How does a small helical protein hold on to a surface that mixes oily side chains with charged and polar ones? It must cover the hydrophobic parts without crowding them, and offer partners to the polar groups it shields from water. The target here is a MarR family DNA-binding transcriptional regulator from Actinomycetes, and the binder is a 72-residue minibinder. All structures and outcomes come from computer prediction, not measurement, and real binding may differ.

Target sequence: MQEPGASWATVVTTVGEIEATLNKWLSQRHGLGLTDYRALSLLSEAPDHELRITELATQVGLNQSSTTRLVARLEAKGFVVRDTCPDDGRGIYAVLTEPGLALVRDLTETYNERLGALLASTIATDTARSHAFSAIINFSS

Starting binder: HKLSLEERIKKFEKRAREVAKFLKKRGFTKFEIFPIMYQIGKAYIKGNKDISDEESELFLEAVRKVVDEIFQ

Computed backbone of the complex, before any changes:
Amino acid sequence: MQEPGASWATVVTTVGEIEATLNKWLSQRHGLGLTDYRALSLLSEAPDHELRITELATQVGLNQSSTTRLVARLEAKGFVVRDTCPDDGRGIYAVLTEPGLALVRDLTETYNERLGALLASTIATDTARSHAFSAIINFSS
Amino acid sequence: HKLSLEERIKKFEKRAREVAKFLKKRGFTKFEIFPIMYQIGKAYIKGNKDISDEESELFLEAVRKVVDEIFQ
């Protein structure tokens, strides 16, 4: 029987390894960080492909200064623009550009395939990790 | 103490929801969370010999339900 803390620790570590691998792959192939890709993906799913920067920060899990730097980086690459809503003079929006939308659409299938392969190689073929992922479901509160 | 199929599925859903929420809080998108949770569900089924092949579909459908709920 596994302790709940040990199983969760293994899950957290495994997720971190998957994130690091995806981050490296995105950097090498597209010059993007994983958080950059997640921000673009969130924008692509948002109404009118835009979010207030404060909303984006919340959804991507960053503080405001880090989100501002992320948006600036994406803007410099041509994937996002910052815009002020005339009806909301208080807010600045991150708006996905057509190149940004095209990039997300081009990446999504390959990203999902790579994520699936990492899950299979990391979780399904490693007995200890497979057990930890199963065990966090089995533990009763 | 043996749980009914319905009780086993509800217990599975409760725990799966906790895991899905953890992933969402870590910044994973819906497109990422579903494949991860699907693999967790498959690992759970494989590790649980009391789940028949017919019952496996119900547990995997519960994965879909949980992920949809988190993002609805």

At the start, the binder's first helix lies against target W8, I136 and I137. The following loop reaches target V15, E19 and R38, and the second helix runs past target Y111, L119 and F133. Every substitution is in the binder and is made on the best design so far.

Trial 1. F31, in the second helix, rests against target E45, while F59, in the third, has no lasting target contact. For the F31I, F59Y variant, in which direction, if any, does predicted binding move?

Result: No appreciable change, so the starting design stays. I31 still meets target E45, Y59 stays clear of the target, and binder R15 picks up target F139. The ring at 31 seems dispensable.

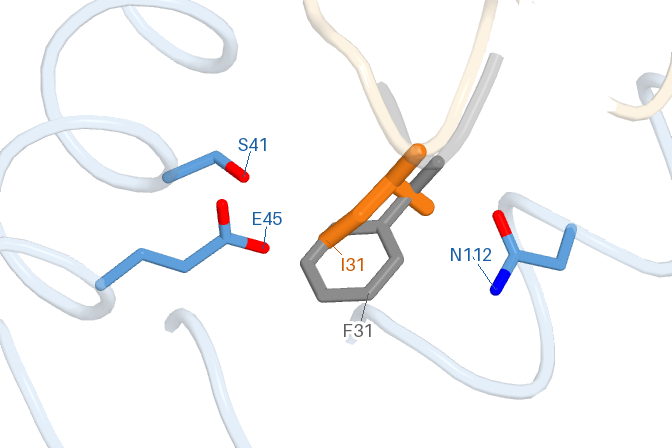
F31I near target S41, E45 and N112, with the old side chain gray, the new one orange and target residues blue. Throughout, dashed lines are the polar contacts of just the one model drawn; some don't hold up in repeat predictions, and the text doesn't count them.

Trial 2. R26, in the first helix, only grazes target V12, and Q39, in the second, lies against target L119. What happens to predicted binding with R26N and Q39F?

Result: It likely goes down, and both are discarded. The variant has no reliable bound position. A rigid ring at 39 may crowd the target, or the long arginine may be missed, but the two cannot be separated.

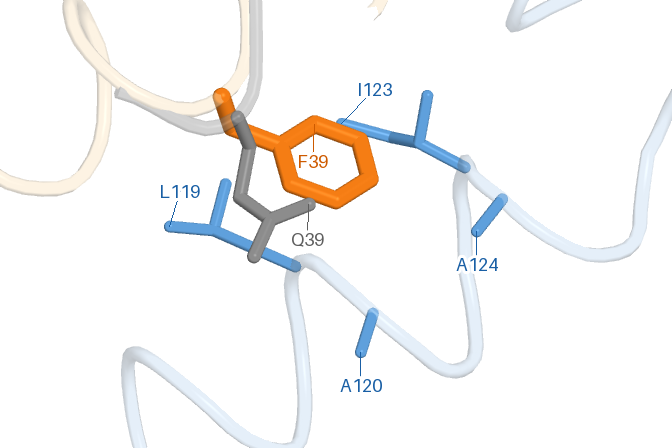
Q39F beside target L119, A120, I123 and A124.

Trial 3. Loop residue F28 covers target V15 and E19, and A43, in the second helix, brushes target S130 and S134. Is predicted binding lost with F28P and A43S?

Result: No, it is roughly preserved, and the starting design remains the best. P28 only skims target E19 and R38, while S43 settles against target F133 and S134. Both may be tolerated, or a loss may offset a gain.

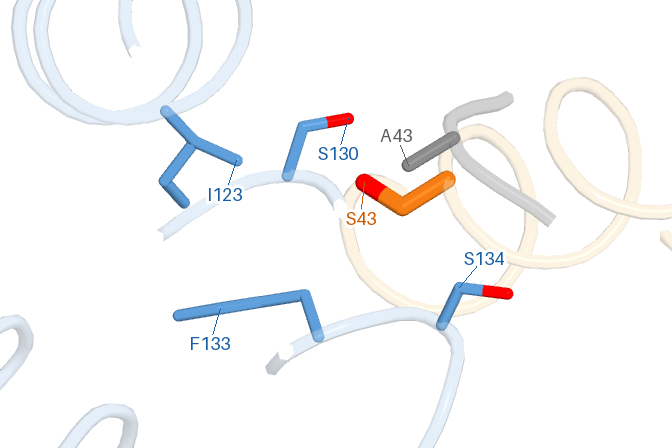
A43S with target I123, S130, F133 and S134.

Trial 4. P35, in the second helix, makes only glancing contact with target L119. Is any binding benefit expected from P35Q?

Result: Yes, a predicted benefit, and Q35 is carried forward. It lies against target L115, and binder F31 now meets target N112. Glutamine reaches farther than proline and restores a backbone NH, so it may improve both the fit and the helix.

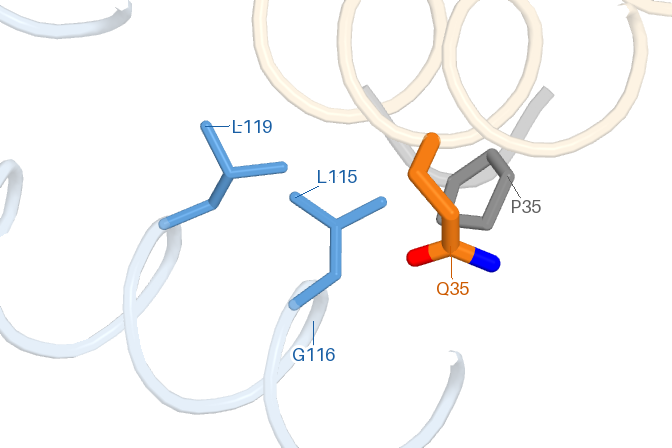
P35Q next to target L115, G116 and L119.

Trial 5. V19, in the first helix, nestles against target W8 and I136. E32, in the second, forms a salt bridge with target R38, hydrogen bonds to target Y111, and lies along that tyrosine and target L115. Is this binder improved by V19K and E32V?

Result: It appears not; predicted binding worsens greatly, and both are dropped. No dependable complex emerges. Lysine brings a charge to an oily patch, and valine cannot replace the carboxylate's polar bonds. Either could account for the loss.

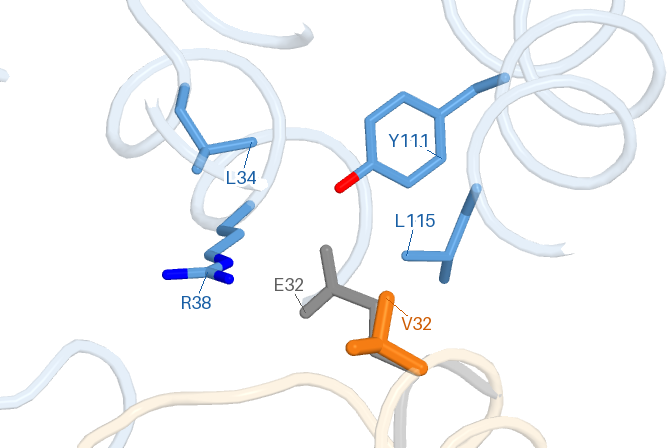
E32V, overlaid on the earlier design's pose, with target L34, R38, Y111 and L115.

Trial 6. F28 now spans target V15, E19 and R38, and I40, in the second helix, presses on target F133, I136 and I137. For the F28L, I40A variant, indicate the direction of any predicted change in binding.

Result: Upward, and both substitutions are kept. L28 retains only target R38, A40 retains target F133 and I137, and binder F31 gains target L115. Smaller side chains may let the binder seat more comfortably, though neither can be credited alone.

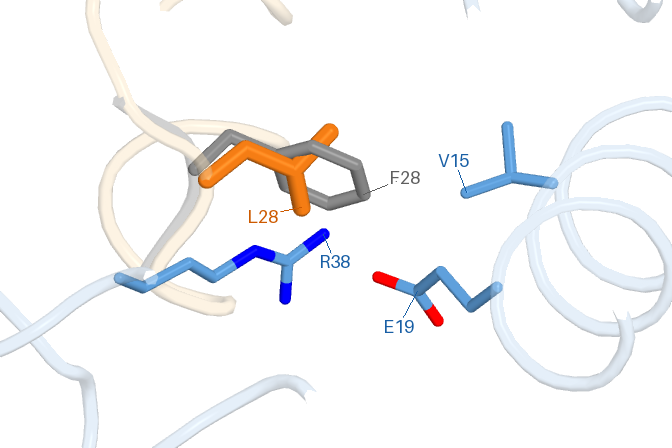
F28L near target V15, E19 and R38.

Trial 7. R8, in the first helix, has no persistent target contact, and Y44, in the second, leans on target N138. What happens to predicted binding in the R8K, Y44L variant?

Result: It likely goes up by a large margin, giving a new best design so far. L44 fits among target S134, I137, N138 and F139, and binder K8 and I51 also reach F139. Leucine plausibly suits this hollow better than a long aromatic side chain, letting the binder gather around the target's ring. K8 may share the credit.

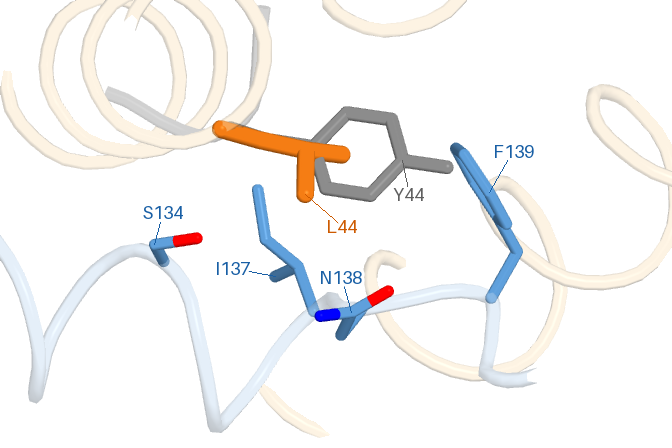
Y44L among target S134, I137, N138 and F139.

Trial 8. F31 now contacts target N112 and L115, while G47, in the second helix, makes no regular contact. Is predicted binding lost with F31I and G47D?

Result: No, it is gained, and both are carried forward. D47 rests against target S134 and hydrogen bonds to it and to target H131. I31 just brushes target N112, binder Q35 bonds to that residue's backbone, and binder L44 lets go of target S134. The aspartate's new bonds are an attractive explanation, since F31I brought no gain in trial 1, but the background and partner substitution differ.

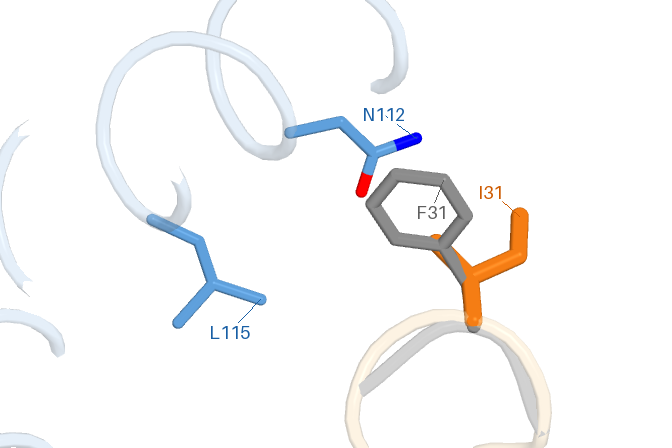
F31I beside target N112 and L115.

Trial 9. R26 now lies on target V15 and forms a salt bridge with target E19. L44 sits against target I137, N138 and F139. Is any binding benefit expected from R26A and L44F?

Result: None. The pair is a severe predicted liability and is set aside. The binder's placement becomes uncertain. Alanine cannot form the salt bridge, and phenylalanine returns a ring to the position that earlier held tyrosine. Both variants lacking R26 fare poorly, but each carries another substitution.

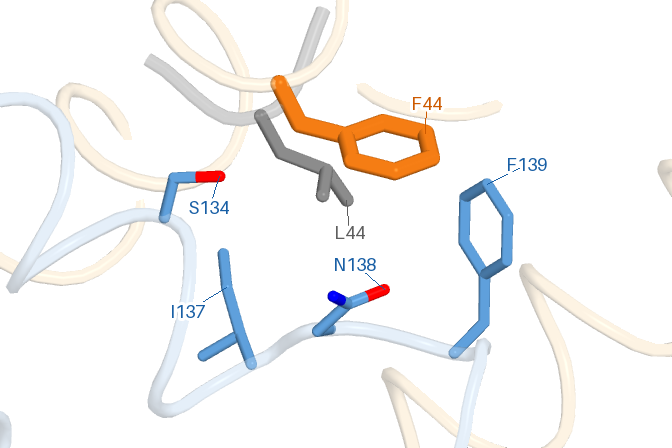
L44F, overlaid on the earlier design's pose, with target S134, I137, N138 and F139.

Trial 10. L28 rests on target R38, and A40 faces target F133 and I137. Is this binder improved by L28I and A40E?

Result: It appears not; predicted binding falls steeply, and neither is kept. No trustworthy arrangement is found. Glutamate is the likelier cause, because burying a carboxylate against hydrophobic side chains is costly, and position 28 has accepted quite different residues. A contribution from I28 cannot be excluded.

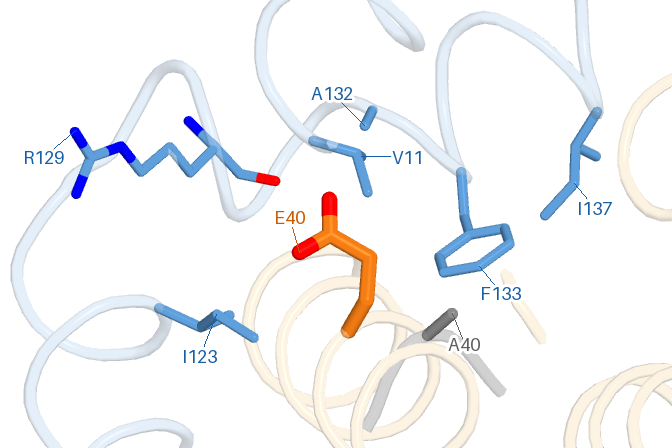
A40E with target V11, I123, R129, A132, F133 and I137.

Trial 11. R15, in the first helix, lies on target I137 and hydrogen bonds to the backbone of target I136 and N138. F59 now touches target F139. For the R15K, F59A variant, which way, if at all, does predicted binding move?

Result: Downward, so the best design so far stands. K15 keeps target I137 and the bond to N138 but loses the bond to I136. A59 no longer reaches target F139, although binder F12 now does. The lost bond or the lost ring could be responsible, and that ring may also support the binder's own core.

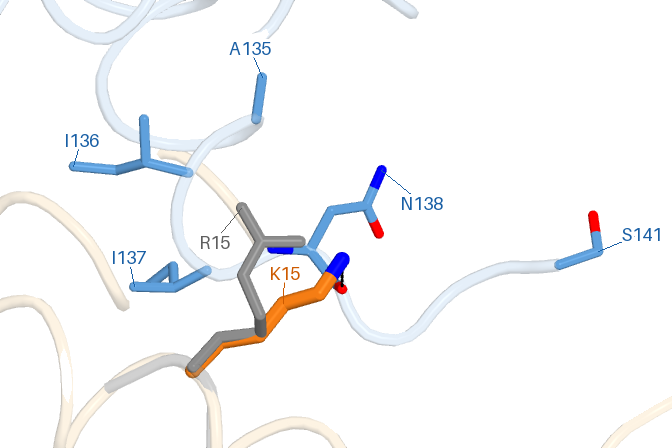
R15K near target I136, I137, N138 and S141.

Trial 12. A43 now sits snugly against target S130 and S134. What happens to predicted binding with A43G?

Result: It likely drops sharply, and alanine stays. G43 merely grazes target S130. The missing methyl group probably leaves a gap, and glycine tends to loosen helices. Serine, which appeared tolerable in trial 3, retains that carbon.

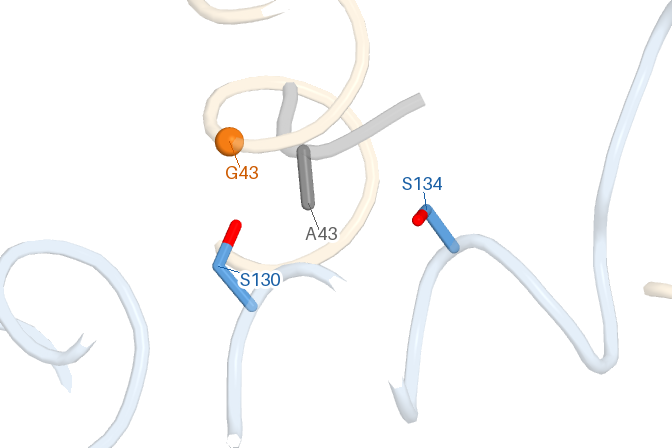
A43G opposite target S130 and S134.

Trial 13. L44 is still in contact with target I137, N138 and F139. Is predicted binding lost with L44I?

Result: Yes, it declines heavily, and leucine stays. I44 touches target S134, I137 and F139 but not N138. Binder A43 slips off target S134, and binder D47 loses its hydrogen bonds to target H131 and S134. Isoleucine matches leucine in size but branches next to the backbone, which may push this stretch of helix out of position.

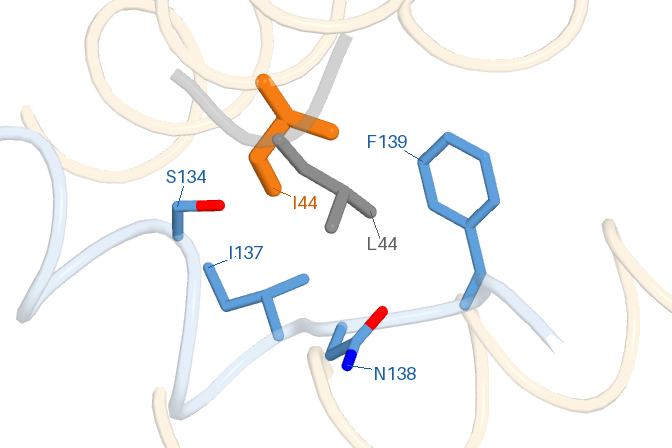
L44I among target S134, I137, N138 and F139.

Trial 14. R15 still lies on target I137 and bonds to the backbone of target I136 and N138. Loop residue T29 touches target R38. Is any binding benefit expected from R15K and T29L?

Result: Yes, a predicted benefit, and both are adopted. L29 extends across target R38, S41 and L42. K15 keeps target I137 and the bond to N138, and trades the bond to I136 for one to target S141. Binder I31 also firms up against target N112. Since R15K appeared in the decline of trial 11, leucine's broader coverage is the likelier source of this gain, and F59A of that loss, though neither is tested alone.

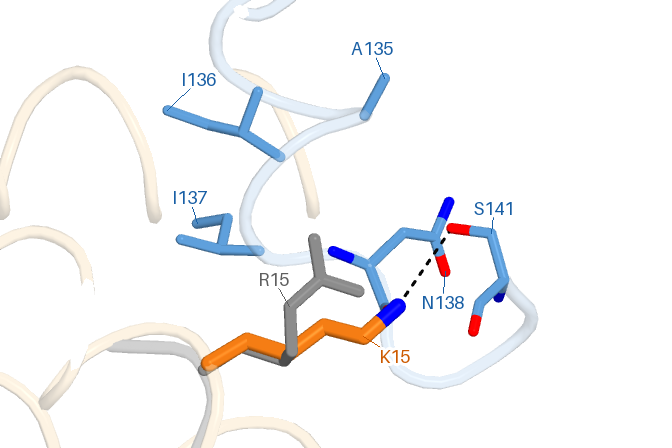
R15K with target I136, I137, N138 and S141.

Trial 15. K10, in the first helix, has no sustained target contact, and A43 still meets target S130 and S134. Is this binder improved by K10R and A43G?

Result: It appears not; predicted binding is much weaker, and both are discarded. R10 stays clear of the target, and G43 only skims target S130. Binder K15 loses its bond to target N138, and binder D47 loses its bond to target H131 and its packing against S134. Trial 12 suggests that the glycine is enough to explain this.

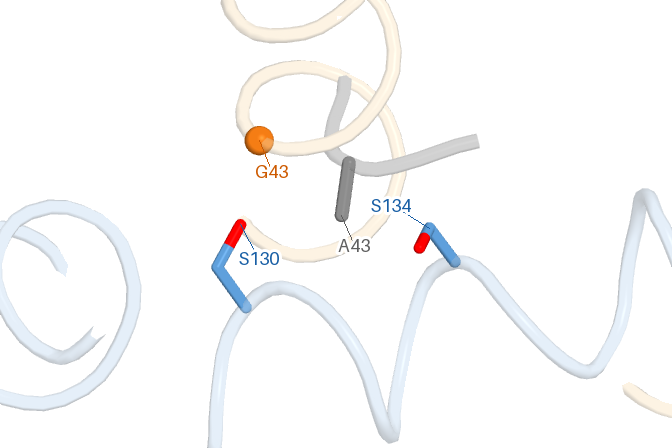
A43G next to target S130 and S134.

Trial 16. S4, in a loop near the binder's N-terminus, makes no consistent contact, and G41, in the second helix, lightly touches target I137. For the S4T, G41V variant, indicate the direction of any predicted change in binding.

Result: No clear change, and neither is retained. T4 remains out of contact, and V41 still only brushes target I137, so the added bulk seems to find little to hold.

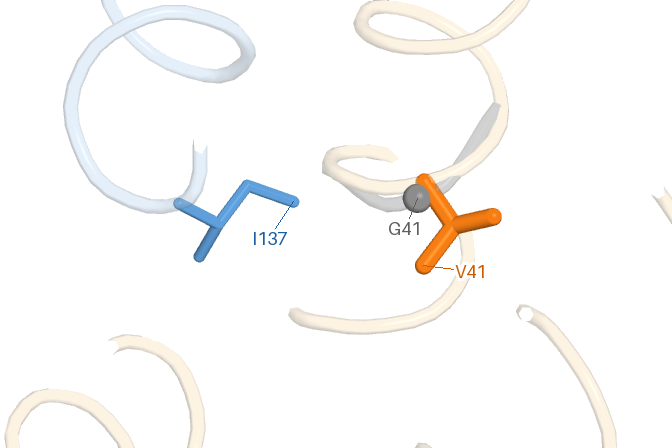
G41V near target I137.

The best design overall comes from trial 14 and carries R8K, R15K, F28L, T29L, F31I, P35Q, I40A, Y44L and G47D. Its interface is modelled with confidence, and it is predicted to bind far better than the starting design.

Final binder: HKLSLEEKIKKFEKKAREVAKFLKKRGLLKIEIFQIMYQAGKALIKDNKDISDEESELFLEAVRKVVDEIFQ

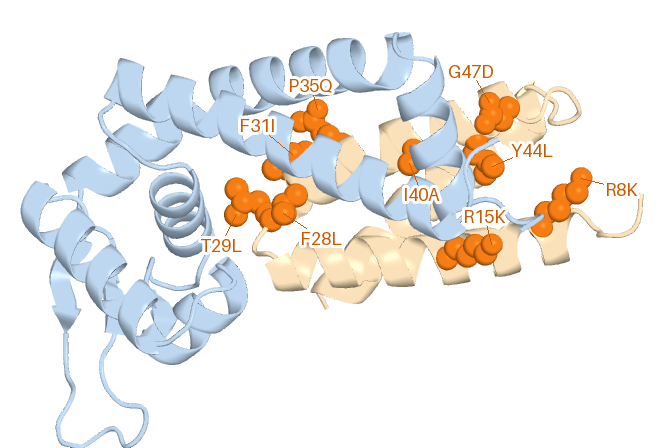
The final complex, with the target pale blue, the binder pale orange and the side chains that differ from the start as orange spheres.

What, then, does this target want? Along its C-terminal stretch, the predictions favor a close fit from the binder's second helix: alanine at 40 against target F133 and I137, alanine at 43 against target S130 and S134, leucine at 44 beside target I137 and F139, and aspartate at 47 to bond with target H131 and S134. Binder K8, K11, I51 and F59 surround target F139, while K15 bonds to the nearby backbone.

Elsewhere, the favored design places hydrophobic V19 and F22 against target W8, leucines at 28 and 29 by target R38, and I36 on target L119. Binder R26 and E32 pair with the opposite charges of target E19 and R38, and Q35 lies on target L115 while bonding to the backbone of target N112 and G116.

The clearest things to avoid in the binder are glycine at 43 and isoleucine at 44, and glutamine is favored over proline at 35. On the weaker evidence of paired substitutions, the predictions also argue against charge at 19 or 40, aromatic rings at 39 or 44, alanine at 59, and removing the charges at 26 or 32.